# Fitting a minibinder to the helices and loops of NusB

This site on NusB, a transcription antitermination factor from Bacteriovoracales, posed a problem of mixed chemistry. Aromatic and aliphatic side chains lay among lysines, with acidic loops nearby, so a binder had to cover nonpolar surface while accommodating both kinds of charge.

Target sequence: MKNQAFNNKSAARRFAFKFIYKLFLKDFKAELEEYKNDIGKLKADIEMFEESYMKEDEEHHDNDINPSVQNFGNKLITGVIKNFPEIKETASTYILKRSFDSVDAIERAILCLGTYEIKFEETPNNVAINEYINLVKSYGKDESKSFVNGILDKVSKAQ

The starting minibinder, 94 residues long, was the first lead: SAIDQLIEILTSDSKMAKKLRKLLKKYFKKAKKEIKGLKDEDKRKKVLAKAFRKFYKEAKKKLNKEELKEFEKAFKNLSEEEIIRFLFILFPPR

Predicted structure:
Amino acid sequence: MKNQAFNNKSAARRFAFKFIYKLFLKDFKAELEEYKNDIGKLKADIEMFEESYMKEDEEHHDNDINPSVQNFGNKLITGVIKNFPEIKETASTYILKRSFDSVDAIERAILCLGTYEIKFEETPNNVAINEYINLVKSYGKDESKSFVNGILDKVSKAQ
Amino acid sequence: SAIDQLIEILTSDSKMAKKLRKLLKKYFKKAKKEIKGLKDEDKRKKVLAKAFRKFYKEAKKKLNKEELKEFEKAFKNLSEEEIIRFLFILFPPR
Repeated sequence: MKNQAFNNKSAARRFAFKFIYKLFLKDFKAELEEYKNDIGKLKADIEMFEESYMKEDEEHHDNDINPSVQNFGNKLITGVIKNFPEIKETASTYILKRSFDSVDAIERAILCLGTYEIKFEETPNNVAINEYINLVKSYGKDESKSFVNGILDKVSKAQ
Repeated sequence: SAIDQLIEILTSDSKMAKKLRKLLKKYFKKAKKEIKGLKDEDKRKKVLAKAFRKFYKEAKKKLNKEELKEFEKAFKNLSEEEIIRFLFILFPPR
């Protein structure tokens, strides 16, 4: 089951997660609006982030970005940005007793990417959910796994 | 680098970015050495937090009035904890 194409898609999801997470630490609304008005700026910002991601000789030796990783990572990032209102609305349906904007930035980024991939890509739902749960295991809080899994499972079943 | 990505969050001004990069390199060079070989994540986070606080204090001294205004604006909704988590998630120290 696991091969180079599978490993490349996992790397792309990790790259896309880190980029989207960074945007949530900035003024996401302003960044989103700027990218809607200038897609070239988005492409430039992704390229600059790739350079930072790859060139750090001490910190990220395993962050190789080949063309396959780059293509799928760009697709995920662009897809989230292009479809954000729908993605936010969909994920928000299953968030109880608090707003999407009050959710932790790590969880928000993973929910956006997971929701996008389930709704808009051909990835089998169980594969997508497992991949994003792996990201939440790596970067989230202990309780984030059940929260993210519950929401993405419901998004998956509503397809 | 992690430093470059942190600077992007803090400012879009190239002149200010240059000042902040110099200060970040100064304080995080020592922090990187201290966390090398430390396995305890909490201890590593404390070392980075100390370096960040020193950077922050010196940045306030070195920045002019206009630059300081922009610098403080970045921290309106960003805590020290969020900065340290950002550094660990995107570019974990070895």

All structures and binding outcomes here were computed, not measured.

## 1. Arg85 to Trp

By the model's reckoning, the Arg85 to Trp candidate was a weaker binder than the current lead. On helix 5, the arginine had paired with target Asp104 and rested against Ile106, near Lys141. The candidate could not be placed reliably, so poor accommodation of the rigid indole was only a guess.

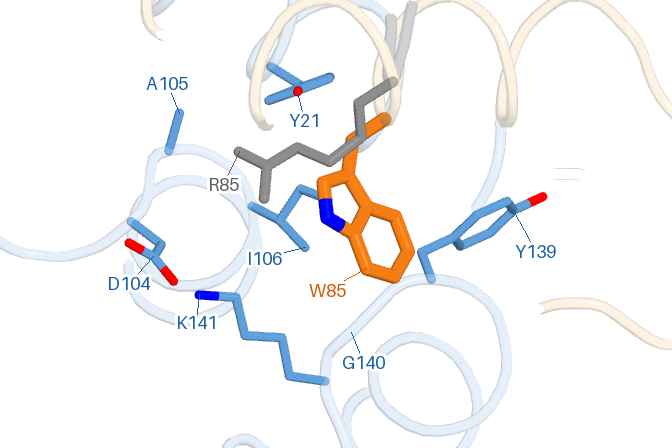
Arg85 to Trp near target Asp104, Ile106 and Lys141, with the old side chain gray, the new one orange and target residues blue. In every panel, a dashed line is a polar contact in that particular model; only those that persist from model to model count as bonds in the text.

## 2. Lys32 to Leu, Phe91 to Asp

With Lys32 to Leu and Phe91 to Asp, predicted binding was judged equivalent to the current lead's. Lys32, on helix 2, had only grazed target Glu56, and neither Phe91 nor the replacements made lasting contact. Little was apparently at stake.

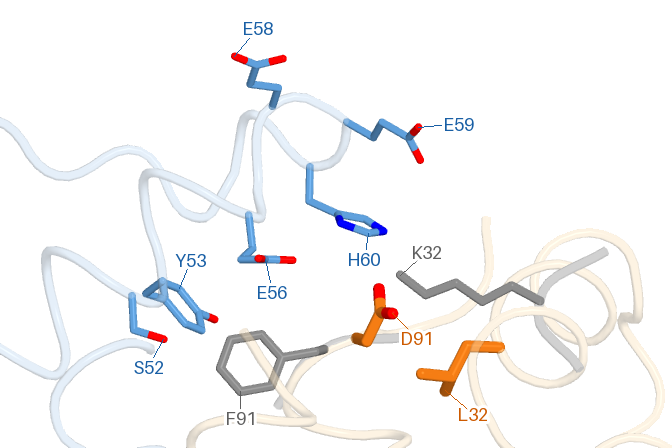
Phe91 to Asp and Lys32 to Leu, with target Tyr53, Glu56 and His60.

## 3. Gln5 to Lys, Phe86 to Trp

Relative to the current lead, Gln5 to Lys with Phe86 to Trp probably bound worse in the model. Gln5, on helix 1, had hydrogen-bonded to target Lys22 and Ser52, while Phe86 lay against Tyr21, Lys22 and Leu25. No dependable pose emerged. Repulsion from Lys22 or crowding by the larger ring could have been responsible.

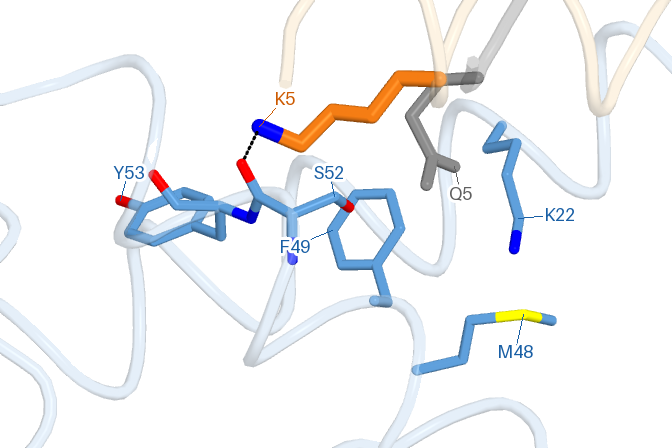
Gln5 to Lys beside target Lys22, Phe49 and Ser52.

## 4. Asp4 to Pro, Arg94 to Glu

Modeling suggested that, with Asp4 to Pro and Arg94 to Glu, the binder lost affinity. Position 4 brushed target Ser52 either way, and the terminal residue lost faint contact with target Asp57 and Glu59. These small differences explained little, although proline can disturb a helix and glutamate suits acidic neighbors poorly.

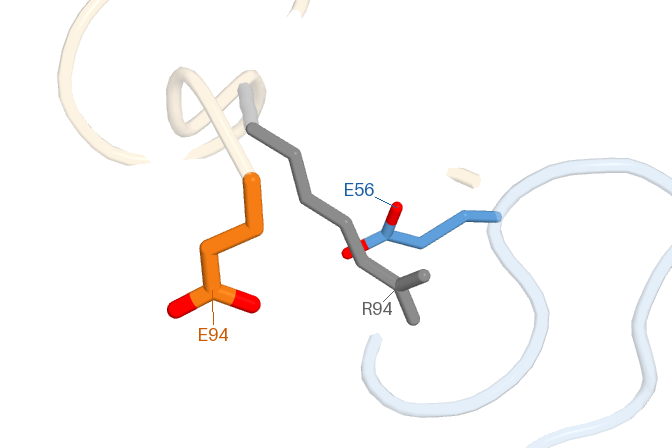
Arg94 to Glu with target Glu56, the old binder laid onto the new pose.

## 5. Glu82 to Arg, Arg85 to Phe

Together, Glu82 to Arg and Arg85 to Phe hurt predicted binding. Arg82 gained a backbone hydrogen bond with target Tyr21 and reached Leu25, but approached the like-charged Arg108. Phe85 gave up the salt bridge to target Asp104 while lying against Tyr21, Ile106 and Tyr139. Binder Ile89 lost target Phe17 and Tyr21, suggesting that the new packing displaced the old.

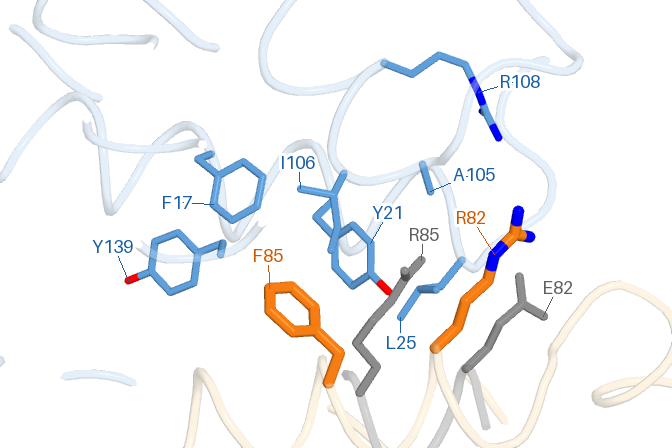
Arg85 to Phe and Glu82 to Arg among target Tyr21, Ile106, Arg108 and Tyr139.

## 6. Glu8 to Asp

The binder with Glu8 to Asp was predicted to outbind the current lead, and replaced it. This helix 1 position kept its salt bridges to target Lys22 and Lys26, now also nestled against Lys22, and no longer sat near Asp45. The shorter side chain plausibly held its charge where the lysines could use it with less repulsion.

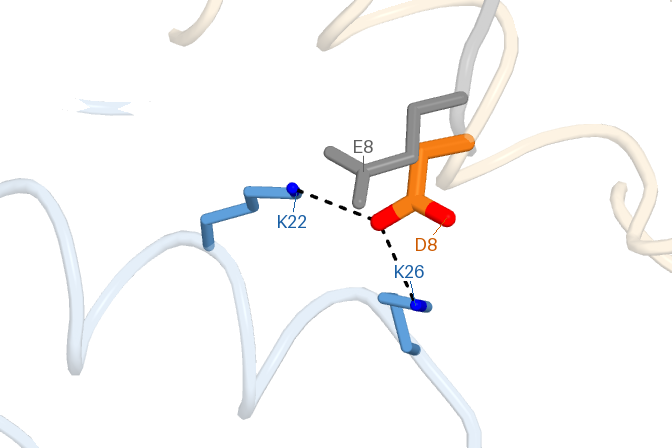
Glu8 to Asp beside target Lys22 and Lys26.

## 7. Gln5 to Leu, Ile89 to Arg

By the model's reckoning, Gln5 to Leu with Ile89 to Arg made a far weaker binder than the current lead. Leucine could not reproduce the hydrogen bonds to target Lys22 and Ser52. Arginine brought positive charge to a helix 5 position that had fitted against target Lys18, Tyr21 and Tyr139. Either might have mattered, but the pose was too uncertain to interpret.

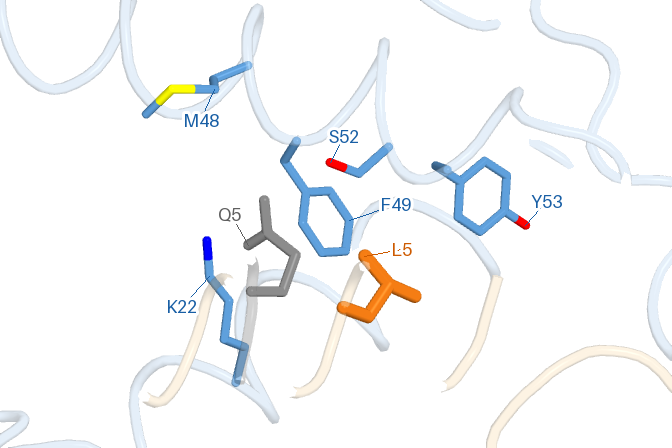
Gln5 to Leu near target Lys22, Phe49 and Ser52.

## 8. Ser1 to Gln, Pro93 to His

The Ser1 to Gln, Pro93 to His candidate was judged equivalent to the current lead in computed binding. Position 1 kept its backbone hydrogen bond to target Ser52, which presumably needed no particular side chain. His93, like the proline, only skimmed target His60.

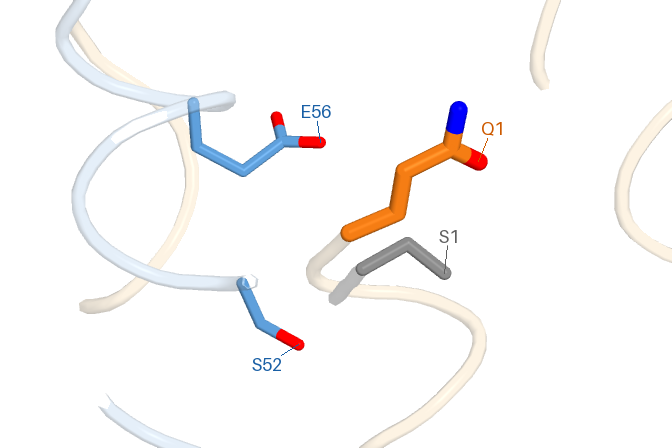
Ser1 to Gln near target Ser52 and Glu56.

## 9. Ser1 to Gly, Glu72 to Leu

Ser1 to Gly with Glu72 to Leu was expected to bind about as well as the current lead. Gly1 lost the bond to target Ser52, and position 72, on helix 4, stayed out of contact. Binder Arg85 exchanged its salt bridge to target Asp104 for packing against Tyr139, so neither polar link appeared indispensable.

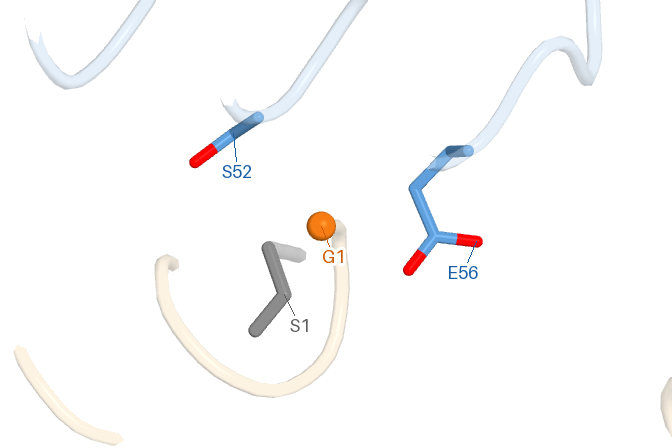
Ser1 to Gly near target Ser52 and Glu56.

## 10. Leu90 to Val, Phe91 to Leu

Modeling suggested that the binder retained its affinity with Leu90 to Val and Phe91 to Leu. Position 90 lost a marginal touch on target Phe49, and position 91 still just reached Glu56. Trimming these helix 5 residues seemed to remove little useful surface.

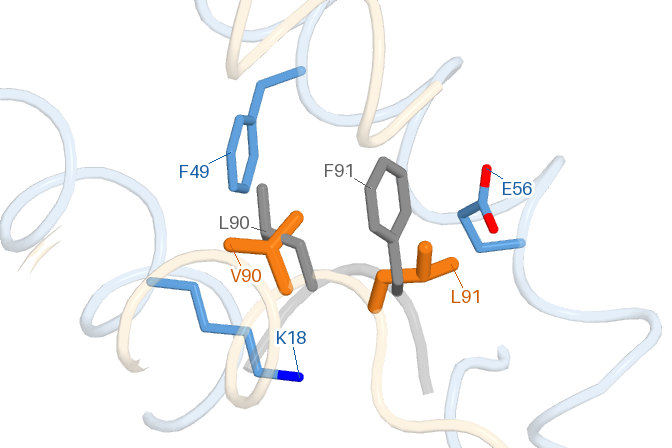
Phe91 to Leu and Leu90 to Val, with target Lys18, Phe49 and Glu56.

## 11. Pro92 to Glu, Pro93 to Asp

Pro92 to Glu with Pro93 to Asp was neutral for predicted binding. Both tail prolines had hardly met the target. Glu92 found no partner, whereas Asp93 formed a salt bridge with target Lys18 and a hydrogen bond with Tyr139. Binder Lys32 lost a salt bridge to target Glu56, perhaps offsetting the gain.

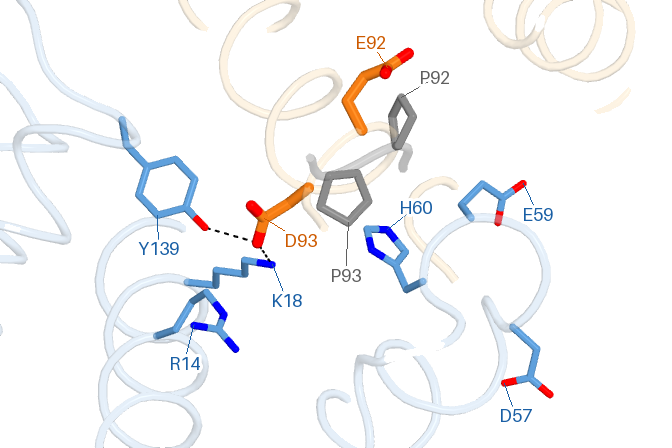
Pro93 to Asp and Pro92 to Glu, with target Lys18, Glu59, His60 and Tyr139.

## 12. Ile89 to Val, Pro92 to Asp

The binder with Ile89 to Val and Pro92 to Asp outbound the current lead in the model, and both mutations were carried forward. The pose shifted. Val89 kept the isoleucine's contacts, adding target Phe17 and a backbone hydrogen bond with Lys18. Asp92 hydrogen-bonded to target Tyr139 and made its own backbone bond with Lys18, while binder Arg94 reached target Arg14. The tail appeared better seated, though neither mutation could be credited alone.

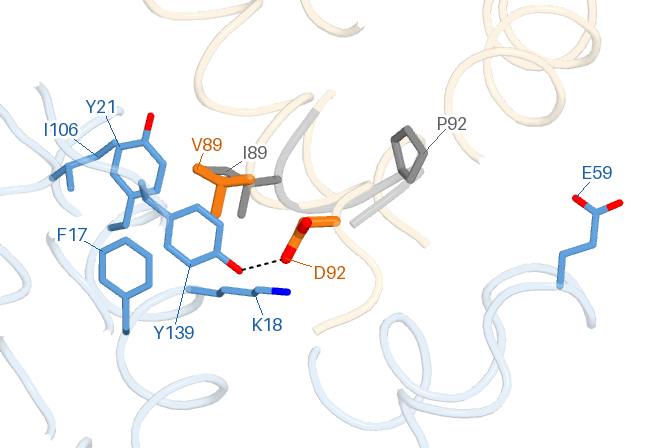
Ile89 to Val and Pro92 to Asp among target Phe17, Lys18, Tyr21 and Tyr139.

## 13. Ser12 to Lys, Lys36 to Arg

By the model's reckoning, Ser12 to Lys with Lys36 to Arg gave a stronger binder, which became the current lead. Lys36, in a loop, had simply leaned on target Glu59. Arg36 formed salt bridges with target Asp57 and Asp62 and hydrogen-bonded to His60, as suits a guanidinium with several donors. It was the likelier contributor, since Lys12 gained only proximity to the like-charged target Lys26.

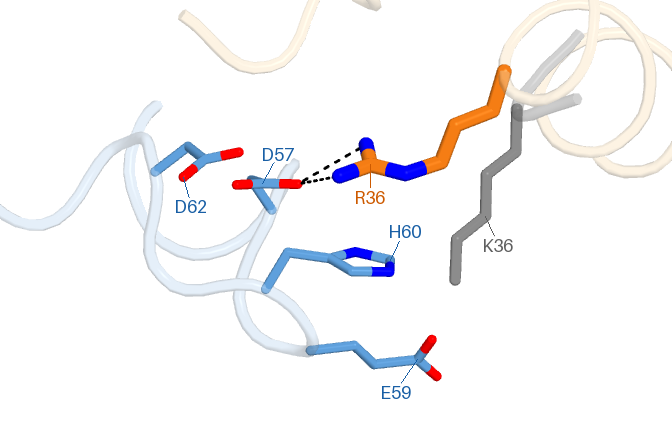
Lys36 to Arg beside target Asp57, Glu59, His60 and Asp62.

## 14. Phe75 to Met, Leu90 to Trp

With Phe75 to Met and Leu90 to Trp, predicted binding was judged far worse than the current lead's. Trp90 pressed against target Lys18, Phe49 and Tyr53, much more than leucine had, but binder Gln5, Asp8 and Ile9 each lost packing. The indole may have wedged helix 1 away. Position 75 stayed clear of the target, though it could have affected the fold.

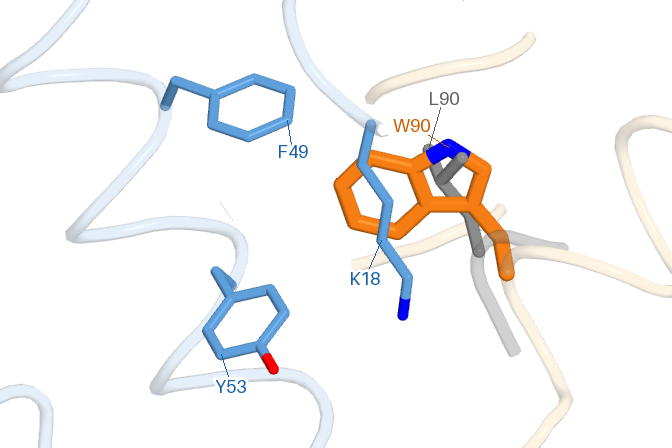
Leu90 to Trp among target Lys18, Phe49 and Tyr53.

## 15. Arg36 to Lys, Val89 to Ile

Relative to the current lead, Arg36 to Lys with Val89 to Ile probably bound far worse, according to the model. Lys36 fell back to target Glu59, abandoning Asp57, His60 and Asp62. Ile89 kept the valine's contacts and added target Ile106. This pointed toward the lost arginine network, without excluding a cost from the bulkier isoleucine.

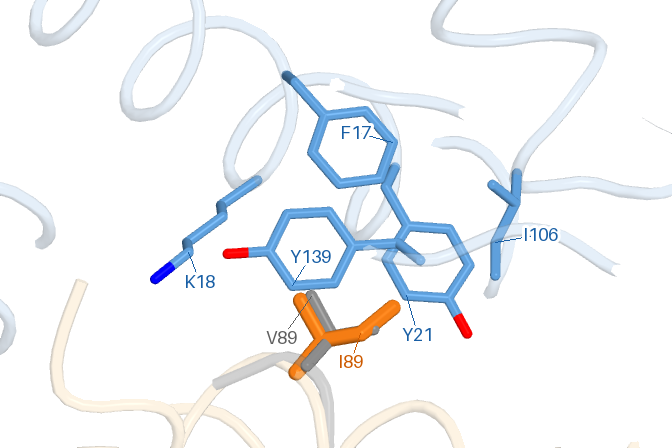
Val89 to Ile among target Phe17, Lys18, Tyr21, Ile106 and Tyr139.

## 16. Ala2 to Lys

Modeling suggested that, with Ala2 to Lys, the binder gained affinity, and the mutation was kept. At the start of helix 1, alanine had offered only a backbone hydrogen bond to target Glu56. Lysine reached target Asp62 for a salt bridge, lay along Ser52 and bonded to its backbone. This apparently outweighed the hydrogen bonds that binder Ser1 and Gln5 lost with target Ser52.

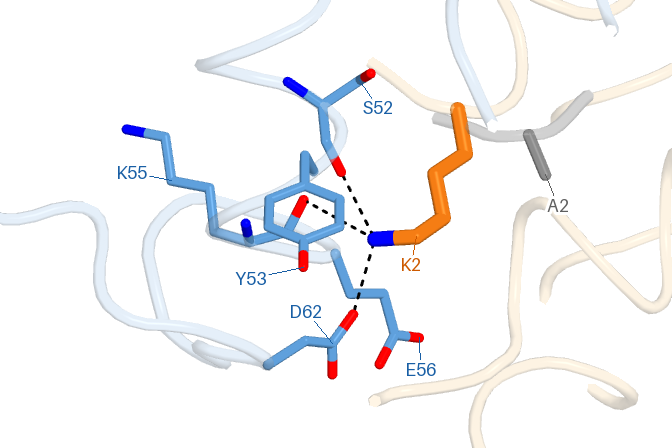
Ala2 to Lys near target Ser52, Glu56 and Asp62.

## What the predictions favor at this site

Candidate 16 was the best overall, with a confidently modeled interface and far better predicted binding than the start. It carried Lys2, Asp8, Lys12, Arg36, Val89 and Asp92.

Final sequence: SKIDQLIDILTKDSKMAKKLRKLLKKYFKKAKKEIRGLKDEDKRKKVLAKAFRKFYKEAKKKLNKEELKEFEKAFKNLSEEEIIRFLFVLFDPR

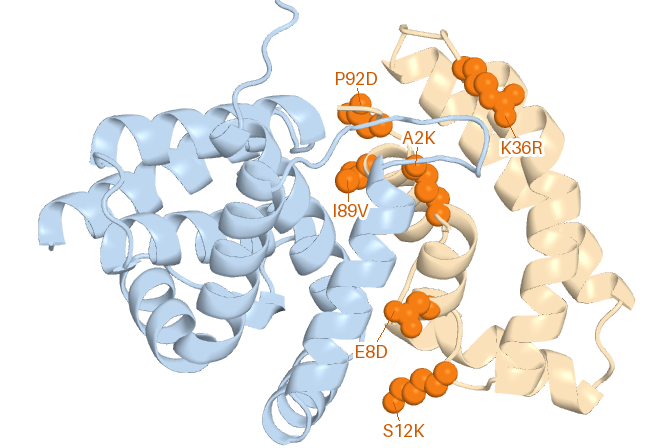
The final complex, with the target pale blue, the binder pale orange and side chains that differ from the start as orange spheres.

The predictions favored a nonpolar center of modest bulk. Binder Ile9, Leu78 and Phe86 covered target Leu25, with Phe86 and Val89 against Tyr21, Phe88 and Val89 against Tyr139, and Leu90 against Phe49.

Around that center, they favored matched polar groups: a short acid at binder position 8 for target Lys22 and Lys26, lysine at 2 for Asp62, and arginine at 36 for the acidic loop, where it finally engaged Glu56, Asp57 and His60. Binder Gln5 hydrogen-bonded to target Lys22, Asp92 to Tyr139, and Arg85 paired with Asp104. Only the gains at positions 2 and 8 were isolated by single mutations.

The predictions argued against aromatics at binder position 85 and, less certainly because the mutations came in pairs, against tryptophan at 86 or 90, arginine at 89 and replacing Gln5. Extra contacts were a poor guide when established ones disappeared elsewhere.